The target is 7-carboxy-7-deazaguanine synthase from Spirochaetota.

Target sequence: MKLKINEIFYSLQGEGSASGYPFIFIRFSNCNLRCLYCDTKFSFNEGEELPVKEVTERISYLPSVDHILITGGEPLLQKEGLLELLKELFVMKKKIFIETNGSVDISFLPREIVKIIDVKTPSSGYPSSFHIENLKYLTEKDDMKFVISDKEDFDFSVRFIEEHRLINKINLIFSPVYKVLEKEKLAQWILESGLPVRFSIQLHKLLKMK

Starting minibinder sequence: QEEEEQQEEDRELIAELEEDLKILNKAYESTKAYYKKPGNSSGPNSSAVRYEKEIQYIESLIAELKARQ

The two are predicted to dock like this:
Amino acid sequence: MKLKINEIFYSLQGEGSASGYPFIFIRFSNCNLRCLYCDTKFSFNEGEELPVKEVTERISYLPSVDHILITGGEPLLQKEGLLELLKELFVMKKKIFIETNGSVDISFLPREIVKIIDVKTPSSGYPSSFHIENLKYLTEKDDMKFVISDKEDFDFSVRFIEEHRLINKINLIFSPVYKVLEKEKLAQWILESGLPVRFSIQLHKLLKMK
Amino acid sequence: QEEEEQQEEDRELIAELEEDLKILNKAYESTKAYYKKPGNSSGPNSSAVRYEKEIQYIESLIAELKARQ
């Protein structure tokens, strides 16, 4: 099987519950969405067609760390190649994390995979894209991320959490849109809300890292 | 050969931009539909305006590239 891969690199995880740990990143090309605040637009079309064996070979030339983040674009668009890659990474004893935009069915993913799933907000242009059936495949080991640009996004995110009773079911993460929402303002809104959501910033942008 | 390579690159870029445009138009219509639903009207829809501007920009790039053929 082949995969269209934008980049493979070693860096610190900058976001979410695993922030600050060293990871190997595998960025898949292509995405089914065109979110207005996308940080990775370069991955929509750019990439190299690689056999799964070459992907794992390139990983072997990087530092031997346990954690792999599969991200993209939207990695679930390349389902067959992704499943073959996951099998190889399990043989390599890797702890696997997958970022997904929430619009694609995740039911085929092994339960061992840590899922980092987005719920797109009104400002993203996709407030209705989340595939609701995905909720039944998410557990407390997984992250649900809301990227917030304004108060409408914040209120939308709170309503989504309450409507689906997500408190204590999954790690809930609010992150500000970089250079659009003041980090202090989002922190203030979280504190005023009383909700047990995690405030997260993009550590890699502060460190000027990939 | 150099001109032939440039024209092929332009054709590939046009194809990519046309695919992006299809996805953007779908996002534009979806955004408008969201704000028409009861309970979702929160004032002027800046996302729809932003999509419209991006669509117009991409359309102008495609037109410019096609004129170079």
């Amino acid at each position: 099987m082949k995969l269209k891969i934008n980049e493979i690199f070693y860096s610190l995880q900058g976001e979410g519950s695993a922030s600050g740990y060293p990871f190997i990143f595998i960025r898949f090309s292509n995405c089914n969405l065109r979110c207005l605040y996308c940080d990775t637009k370069f991955s929509f079309n750019e990439g190299e067609e690689l056999p799964v064996k070459e992907v794992t070979e390139r990983i072997s030339y990087l530092p031997s760390v346990d954690h792999i983040l599969i991200t993209g674009g939207e990695p679930l668009l390349q389902k067959e190649g992704l499943l073959e890659l996951l099998k190889e990474l399990f043989v390599m004893k890797k702890k696997i994390f997958i970022e997904t935009n929430g619009s694609v069915d995740i039911s085929f993913l092994p339960r061992e995979i840590v899922k980092i799933i987005d719920v797109k907000t009104p400002s993203s242009g996709y407030p209705s894209s989340f595939h609701i059936e995905n909720l039944k495949y998410l557990t407390e080991k997984d992250d649900m991320k809301f990227v917030i640009s304004d108060k409408e996004d914040f209120d939308f995110s709170v309503r989504f959490i309450e409507e689906h009773r997500l408190i204590n079911k999954i790690n809930l993460i609010f992150s500000p849109v970089y250079k659009v929402l003041e980090k202090e303002k989002l922190a203030q809104w979280i504190l005023e809300s009383g909700l047990p959501v995690r405030f997260s910033i993009q550590l890699h942008k502060l460190l000027k890292m990939k | 050969q150099e001109e032939e390579e440039q024209q092929e690159e332009d054709r590939e870029l046009i194809a990519e931009l046309e695919e992006d445009l299809k996805i953007l138009n779908k996002a534009y219509e979806s955004t408008k539909a969201y704000y028409k639903k009861p309970g979702n009207s929160s004032g002027p829809n800046s996302s729809a305006v932003r999509y419209e501007k991006e669509i117009q920009y991409i359309e102008s790039l495609i037109a410019e590239l096609k004129a170079r053929q």

All structures and binding effects described here were predicted, and none was measured.

## Step 1

In S42K + S47A + Y51F, loop residue Ser42 had no stable contact, while in helix 2, Ser47 hydrogen-bonded to the target's Pro122 backbone and Tyr51 to its Arg34 and Ser124 backbone. The variant ranked level with the start, which remained the running best. Those bonds disappeared, but Phe51 packed against target Leu36, Gly125 and Tyr126, suggesting that the ring mattered more than its hydroxyl.

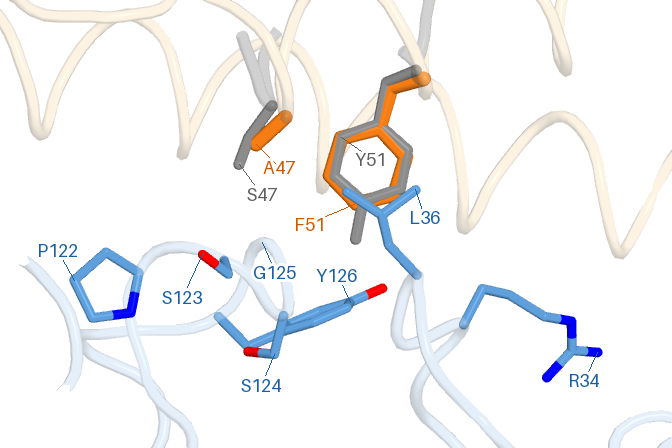
Y51F and S47A near target Leu36, Pro122 and Gly125, with old side chains gray, new ones orange and target residues blue. Dashes in these pictures mark polar contacts in a single prediction; the text counts only contacts that most of the models share.

## Step 2

R50Q + Y51F + E54D altered Tyr51, Arg50, which lay against target Leu36 and hydrogen-bonded to Tyr37, and Glu54, which grazed Leu36. Predicted affinity decreased sharply, with no reliable placement. Since Y51F had been tolerated, the shorter side chains at 50 or 54 were likelier causes.

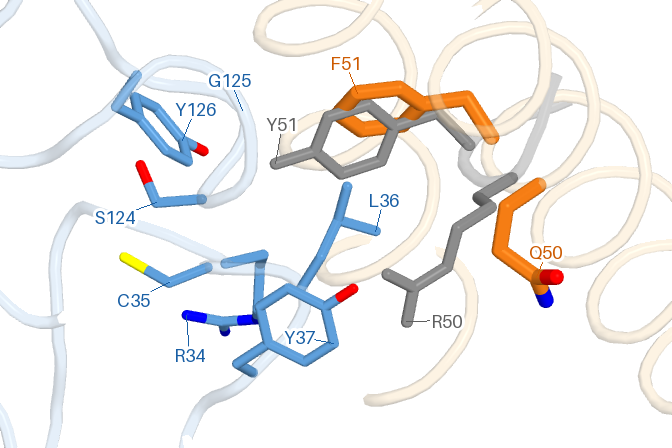
Y51F and R50Q overlaid on the earlier pose, near target Leu36 and Tyr37.

## Step 3

I23L + S47A changed Ile23, on helix 1 against target Leu33 and Arg34, and Ser47, the partner of Pro122. The variant ranked lower. Its position was uncertain, so contacts could not explain the loss.

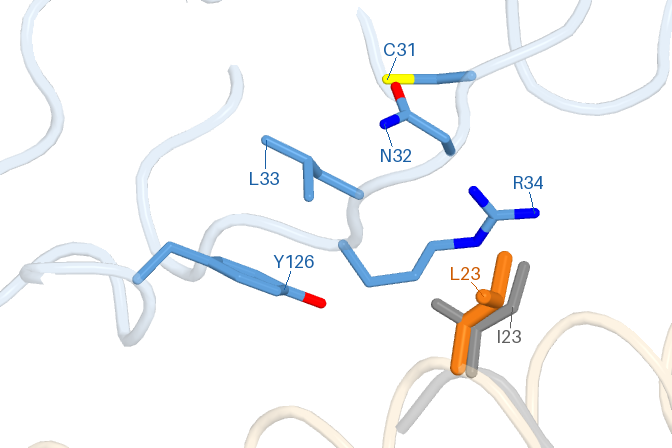
I23L beside target Leu33 and Arg34.

## Step 4

I23L + N40R paired the same Ile23 substitution with one at Asn40, a loop residue without lasting contacts. The modelled interface improved, making this the running best. Leu23 packed against target Asn32 and Arg34, and its backbone hydrogen-bonded to Tyr126. Arg40 reached the target's Glu152, a favorable charge pairing that may have outweighed repulsion from nearby Arg159. Binder Tyr34 replaced Tyr35 in bonding to Glu152, and Thr31 lost its bond to target Gly125.

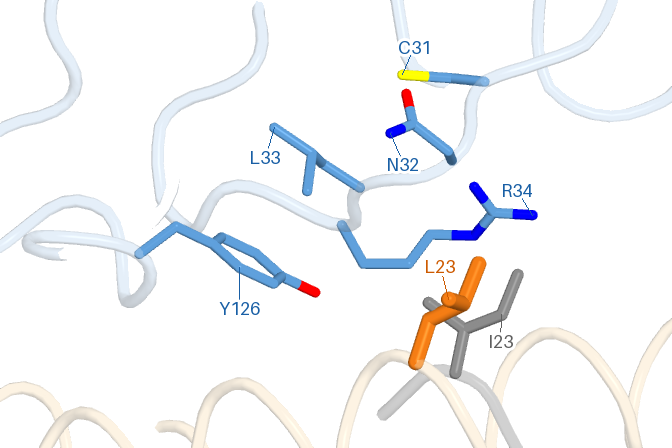
I23L among target Asn32, Arg34 and Tyr126.

## Step 5

L24A + Y34H + Y35V replaced Leu24, which touched target Arg34, and two tyrosines resting on Pro122. Tyr34 also packed against Pro127 and Phe156 and hydrogen-bonded to Glu152 and Arg159. The variant came out far behind in the prediction and could not be placed reliably. The smaller side chains probably sacrificed too much packing.

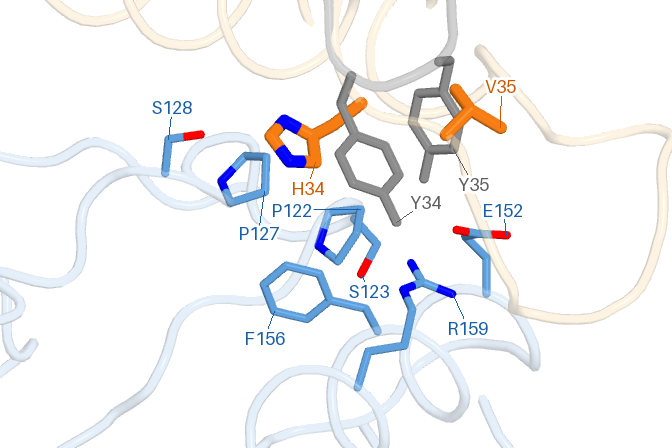
Y34H and Y35V overlaid on the earlier pose, near target Pro122, Glu152 and Phe156.

## Step 6

E16L + L24P + R40G + Y51D changed residues touching target Asn45, Arg34, Glu152 and Leu36, respectively. The set was expected to hurt badly, and no clear binding mode emerged. Proline could have disrupted helix 1, and aspartate put a charge where a ring had packed.

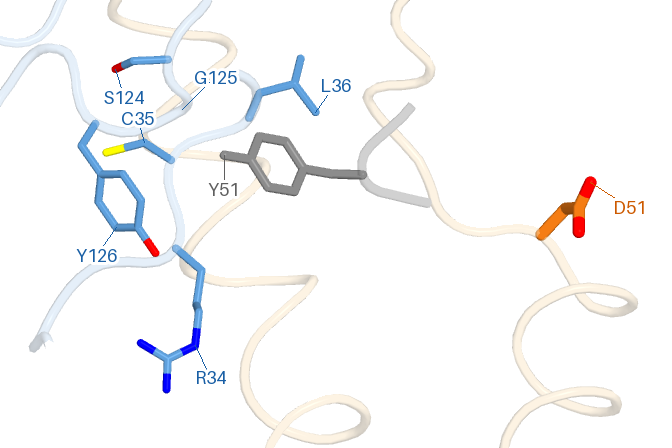
Y51D overlaid on the earlier pose, near target Leu36 and Gly125.

## Step 7

L23Y + Y34F + Y35F + R50K involved Leu23 by target Asn32, the tyrosines over Pro122, and Arg50 by Tyr37. The variant ranked much lower, without a dependable pose. Phe34 could not make tyrosine's bonds to Glu152 and Arg159, one of several possible causes.

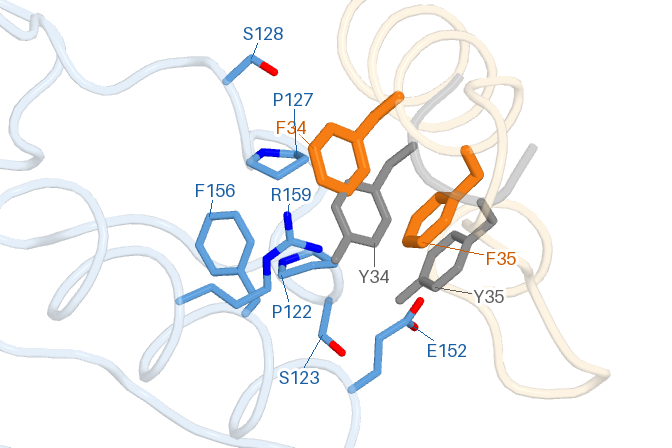
Y34F and Y35F near target Pro122, Glu152 and Arg159.

## Step 8

R40Y + S41N changed two loop residues, with Arg40 lying against target Glu152 and Ser41 brushing it. The modelled interface deteriorated. Tyr40 hydrogen-bonded to Glu152, Asn41 made no persistent contact, and binder Tyr34 left target Phe156. A neutral hydrogen bond may have been a poor replacement for charge attraction.

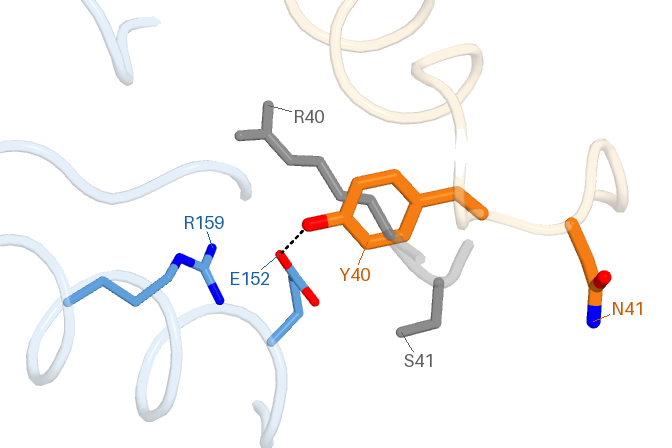
R40Y and S41N near target Glu152 and Arg159.

## Step 9

L23Y + R40Q + Y51H replaced residues contacting target Asn32, Glu152 and Leu36, respectively. Predicted affinity decreased steeply, and the placement was unreliable. Extra bulk at 23, lost charge at 40 or a more polar ring at 51 could each have contributed.

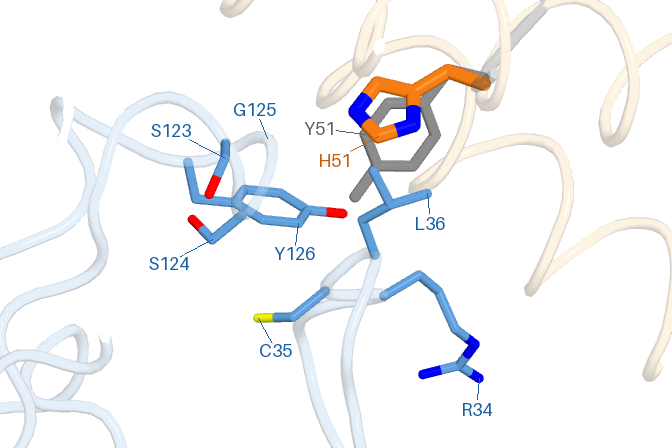
Y51H overlaid on the earlier pose, near target Leu36 and Gly125.

## Step 10

A27F + T31Y enlarged Ala27, which sat against target Gly125 and Tyr126, and Thr31, which skimmed Pro122 and Gly125. The variant came out behind in the prediction. The binder adopted another pose, with Phe27 against target Ala187, Ile190, Leu191 and Phe199, and Tyr31 against Pro196. The original site apparently lacked room for the rings.

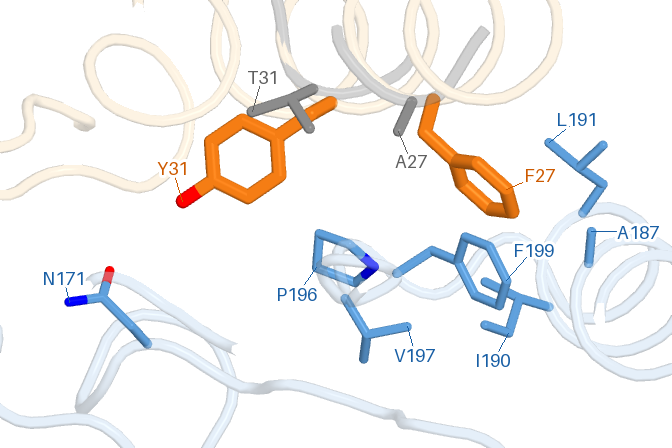
A27F and T31Y near target Ile190, Pro196 and Phe199, with the old binder overlaid on the new pose.

## Step 11

E16R + R40M + S41N + Y51N altered Glu16 by target Asn45, both loop residues by Glu152, and Tyr51 by Leu36. The design ranked far lower, with its position unresolved. Losing both the charge at 40 and the ring at 51 was a plausible cause.

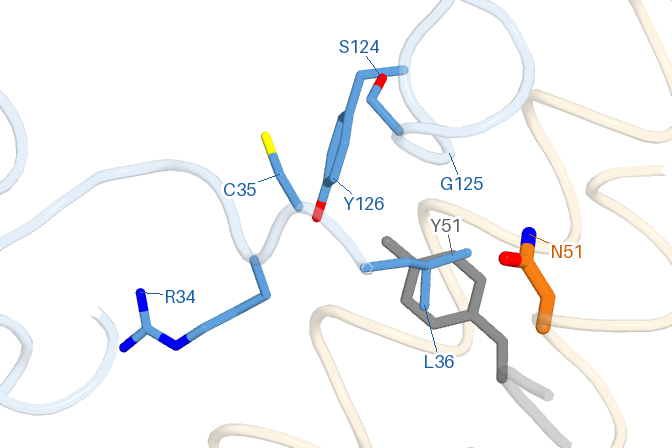
Y51N near target Leu36, Ser124 and Gly125.

## Step 12

E16N + A27G + Y51F changed Glu16 against target Asn45, Ala27 against Gly125 and Tyr126, and Tyr51, which hydrogen-bonded to the target backbone. Predicted affinity increased greatly, and the variant became the running best. Asn16 kept the Asn45 contact, Gly27 only grazed its neighbors, and Phe51 packed against Leu36, Gly125 and Tyr126. Removing the methyl group at 27 may have eased the fit, although no substitution was tested alone.

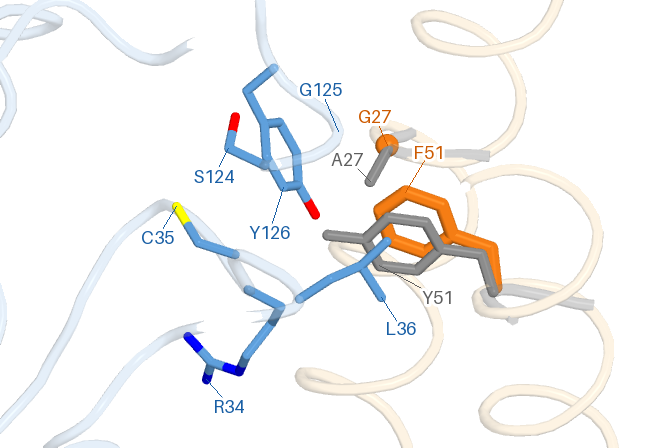
Y51F and A27G near target Leu36, Gly125 and Tyr126.

## Step 13

D20L + Y35F replaced Asp20, which formed a salt bridge with target Arg34, and Tyr35, which rested on Pro122. The variant fell far behind in the prediction and had no trustworthy pose. Leucine could not sustain the salt bridge, a likely cost, though Y35F may also have contributed.

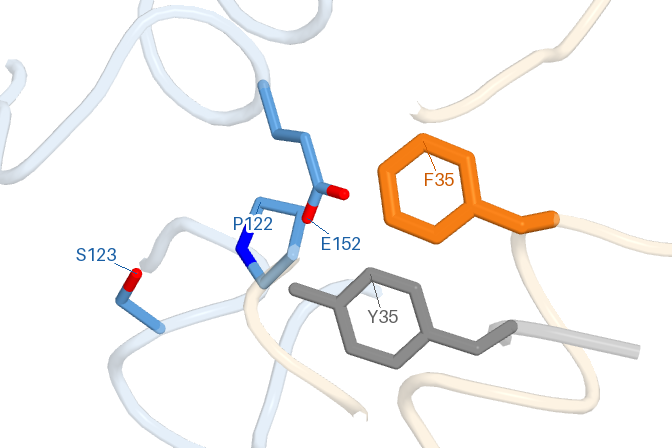
Y35F near target Pro122 and Glu152.

## Step 14

L23Y + T31D changed Leu23, against target Asn32 and Arg34, and Thr31, in slight contact with Gly125. The modelled interface deteriorated markedly. Tyr23 retained leucine's contacts, but binder Tyr34 lost target Glu152 and Phe156, while Tyr35 bonded to Glu152. Bulk at 23 or a charge near Pro122 and Gly125 may have shifted the helix.

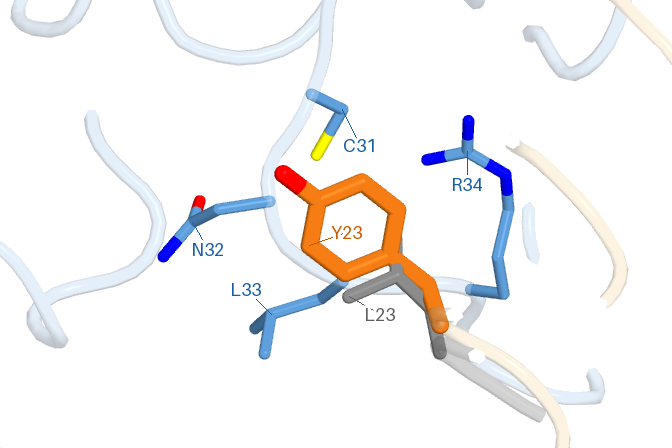
L23Y beside target Asn32 and Arg34.

## Step 15

In K26Q + T31V + S46L + S47A, Lys26 grazed target Tyr126, Thr31 grazed Gly125, Ser46 had no regular partner, and Ser47 hydrogen-bonded to the Ser123 backbone. The combination was expected to help and became the running best. Val31 packed against Gly125 and binder Tyr35 gained contact with target Glu152, while the other new residues touched little or nothing. Better nonpolar packing at 31 and helix stabilization by Leu46 and Ala47 were possible reasons.

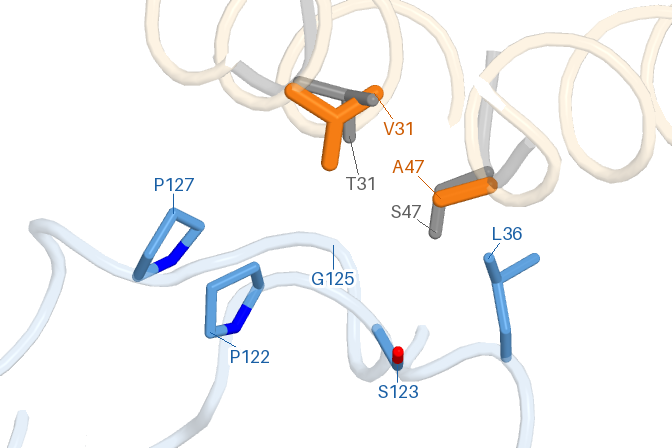
S47A and T31V near target Pro122, Ser123 and Gly125.

## Step 16

A47D + R50G replaced Ala47, lightly touching target Leu36, Pro122 and Ser123, and Arg50, against Leu36 and Tyr37. The variant ranked lower. Asp47 hydrogen-bonded to Tyr37 and Ser123 but approached the target's negative Asp150. Gly50 kept almost no contact, and binder Val31 and Tyr34 lost packing. Repulsion and lost packing probably outweighed the new bonds.

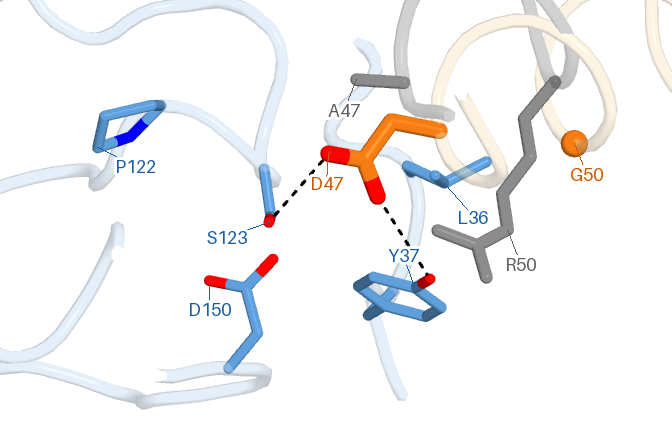
A47D and R50G near target Leu36, Tyr37 and Asp150.

## Step 17

L23S + L24N replaced the two leucines lying against target Arg34. Predicted affinity decreased substantially. Ser23 still touched Arg34 and added a hydrogen bond to the Asn32 backbone, while Asn24 only brushed Arg34 and Tyr126. The arginine's aliphatic stem apparently favored nonpolar neighbors.

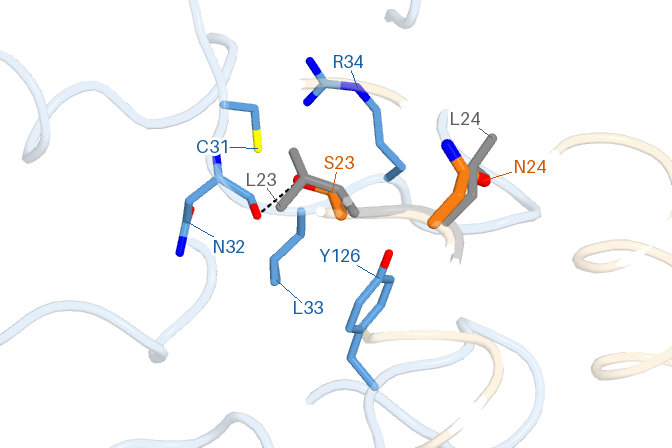
L23S and L24N near target Asn32, Arg34 and Tyr126.

## Final design

The overall best came from step 15 and carried the substitutions of steps 4, 12 and 15. It ranked far higher than the start, with a confidently predicted interface.

Final sequence: QEEEEQQEEDRELIANLEEDLKLLNQGYESVKAYYKKPGRSSGPNLAAVRFEKEIQYIESLIAELKARQ

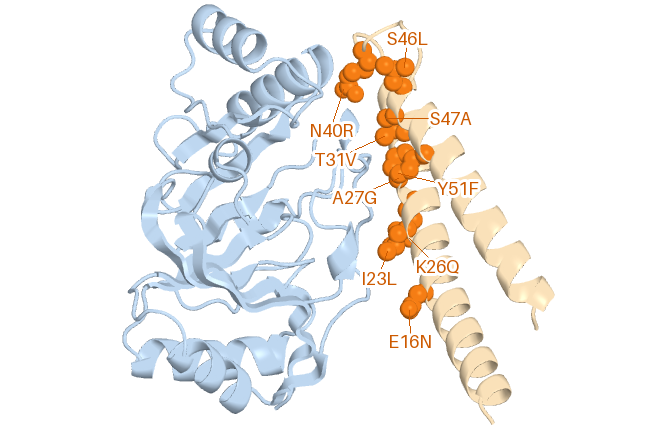
The final complex, with the target pale blue, the binder pale orange and substituted side chains as orange spheres.

## What the predictions favored

Because substitutions came in groups, these preferences were inferred. Around target Arg34, the predictions favored an acidic residue at binder position 20 and leucines at 23 and 24. Against target Gly125 and Tyr126, they favored glycine at 27, valine at 31 and phenylalanine at 51. Binder Tyr34 and Tyr35 covered target Pro122, with Tyr34 also bonding to Glu152 and Arg159. Arginine suited position 40, by target Glu152, and position 50, by Leu36 and Tyr37.

The predictions disfavored designs with rings at 23, 27 or 31, aspartate at 31 or 47, or small polar residues at 23, 24 or 51. Every variant that replaced binder Asp20, Tyr34, Tyr35, Arg40 or Arg50 ranked lower, and added hydrogen bonds did not appear to compensate for lost packing or charge pairing.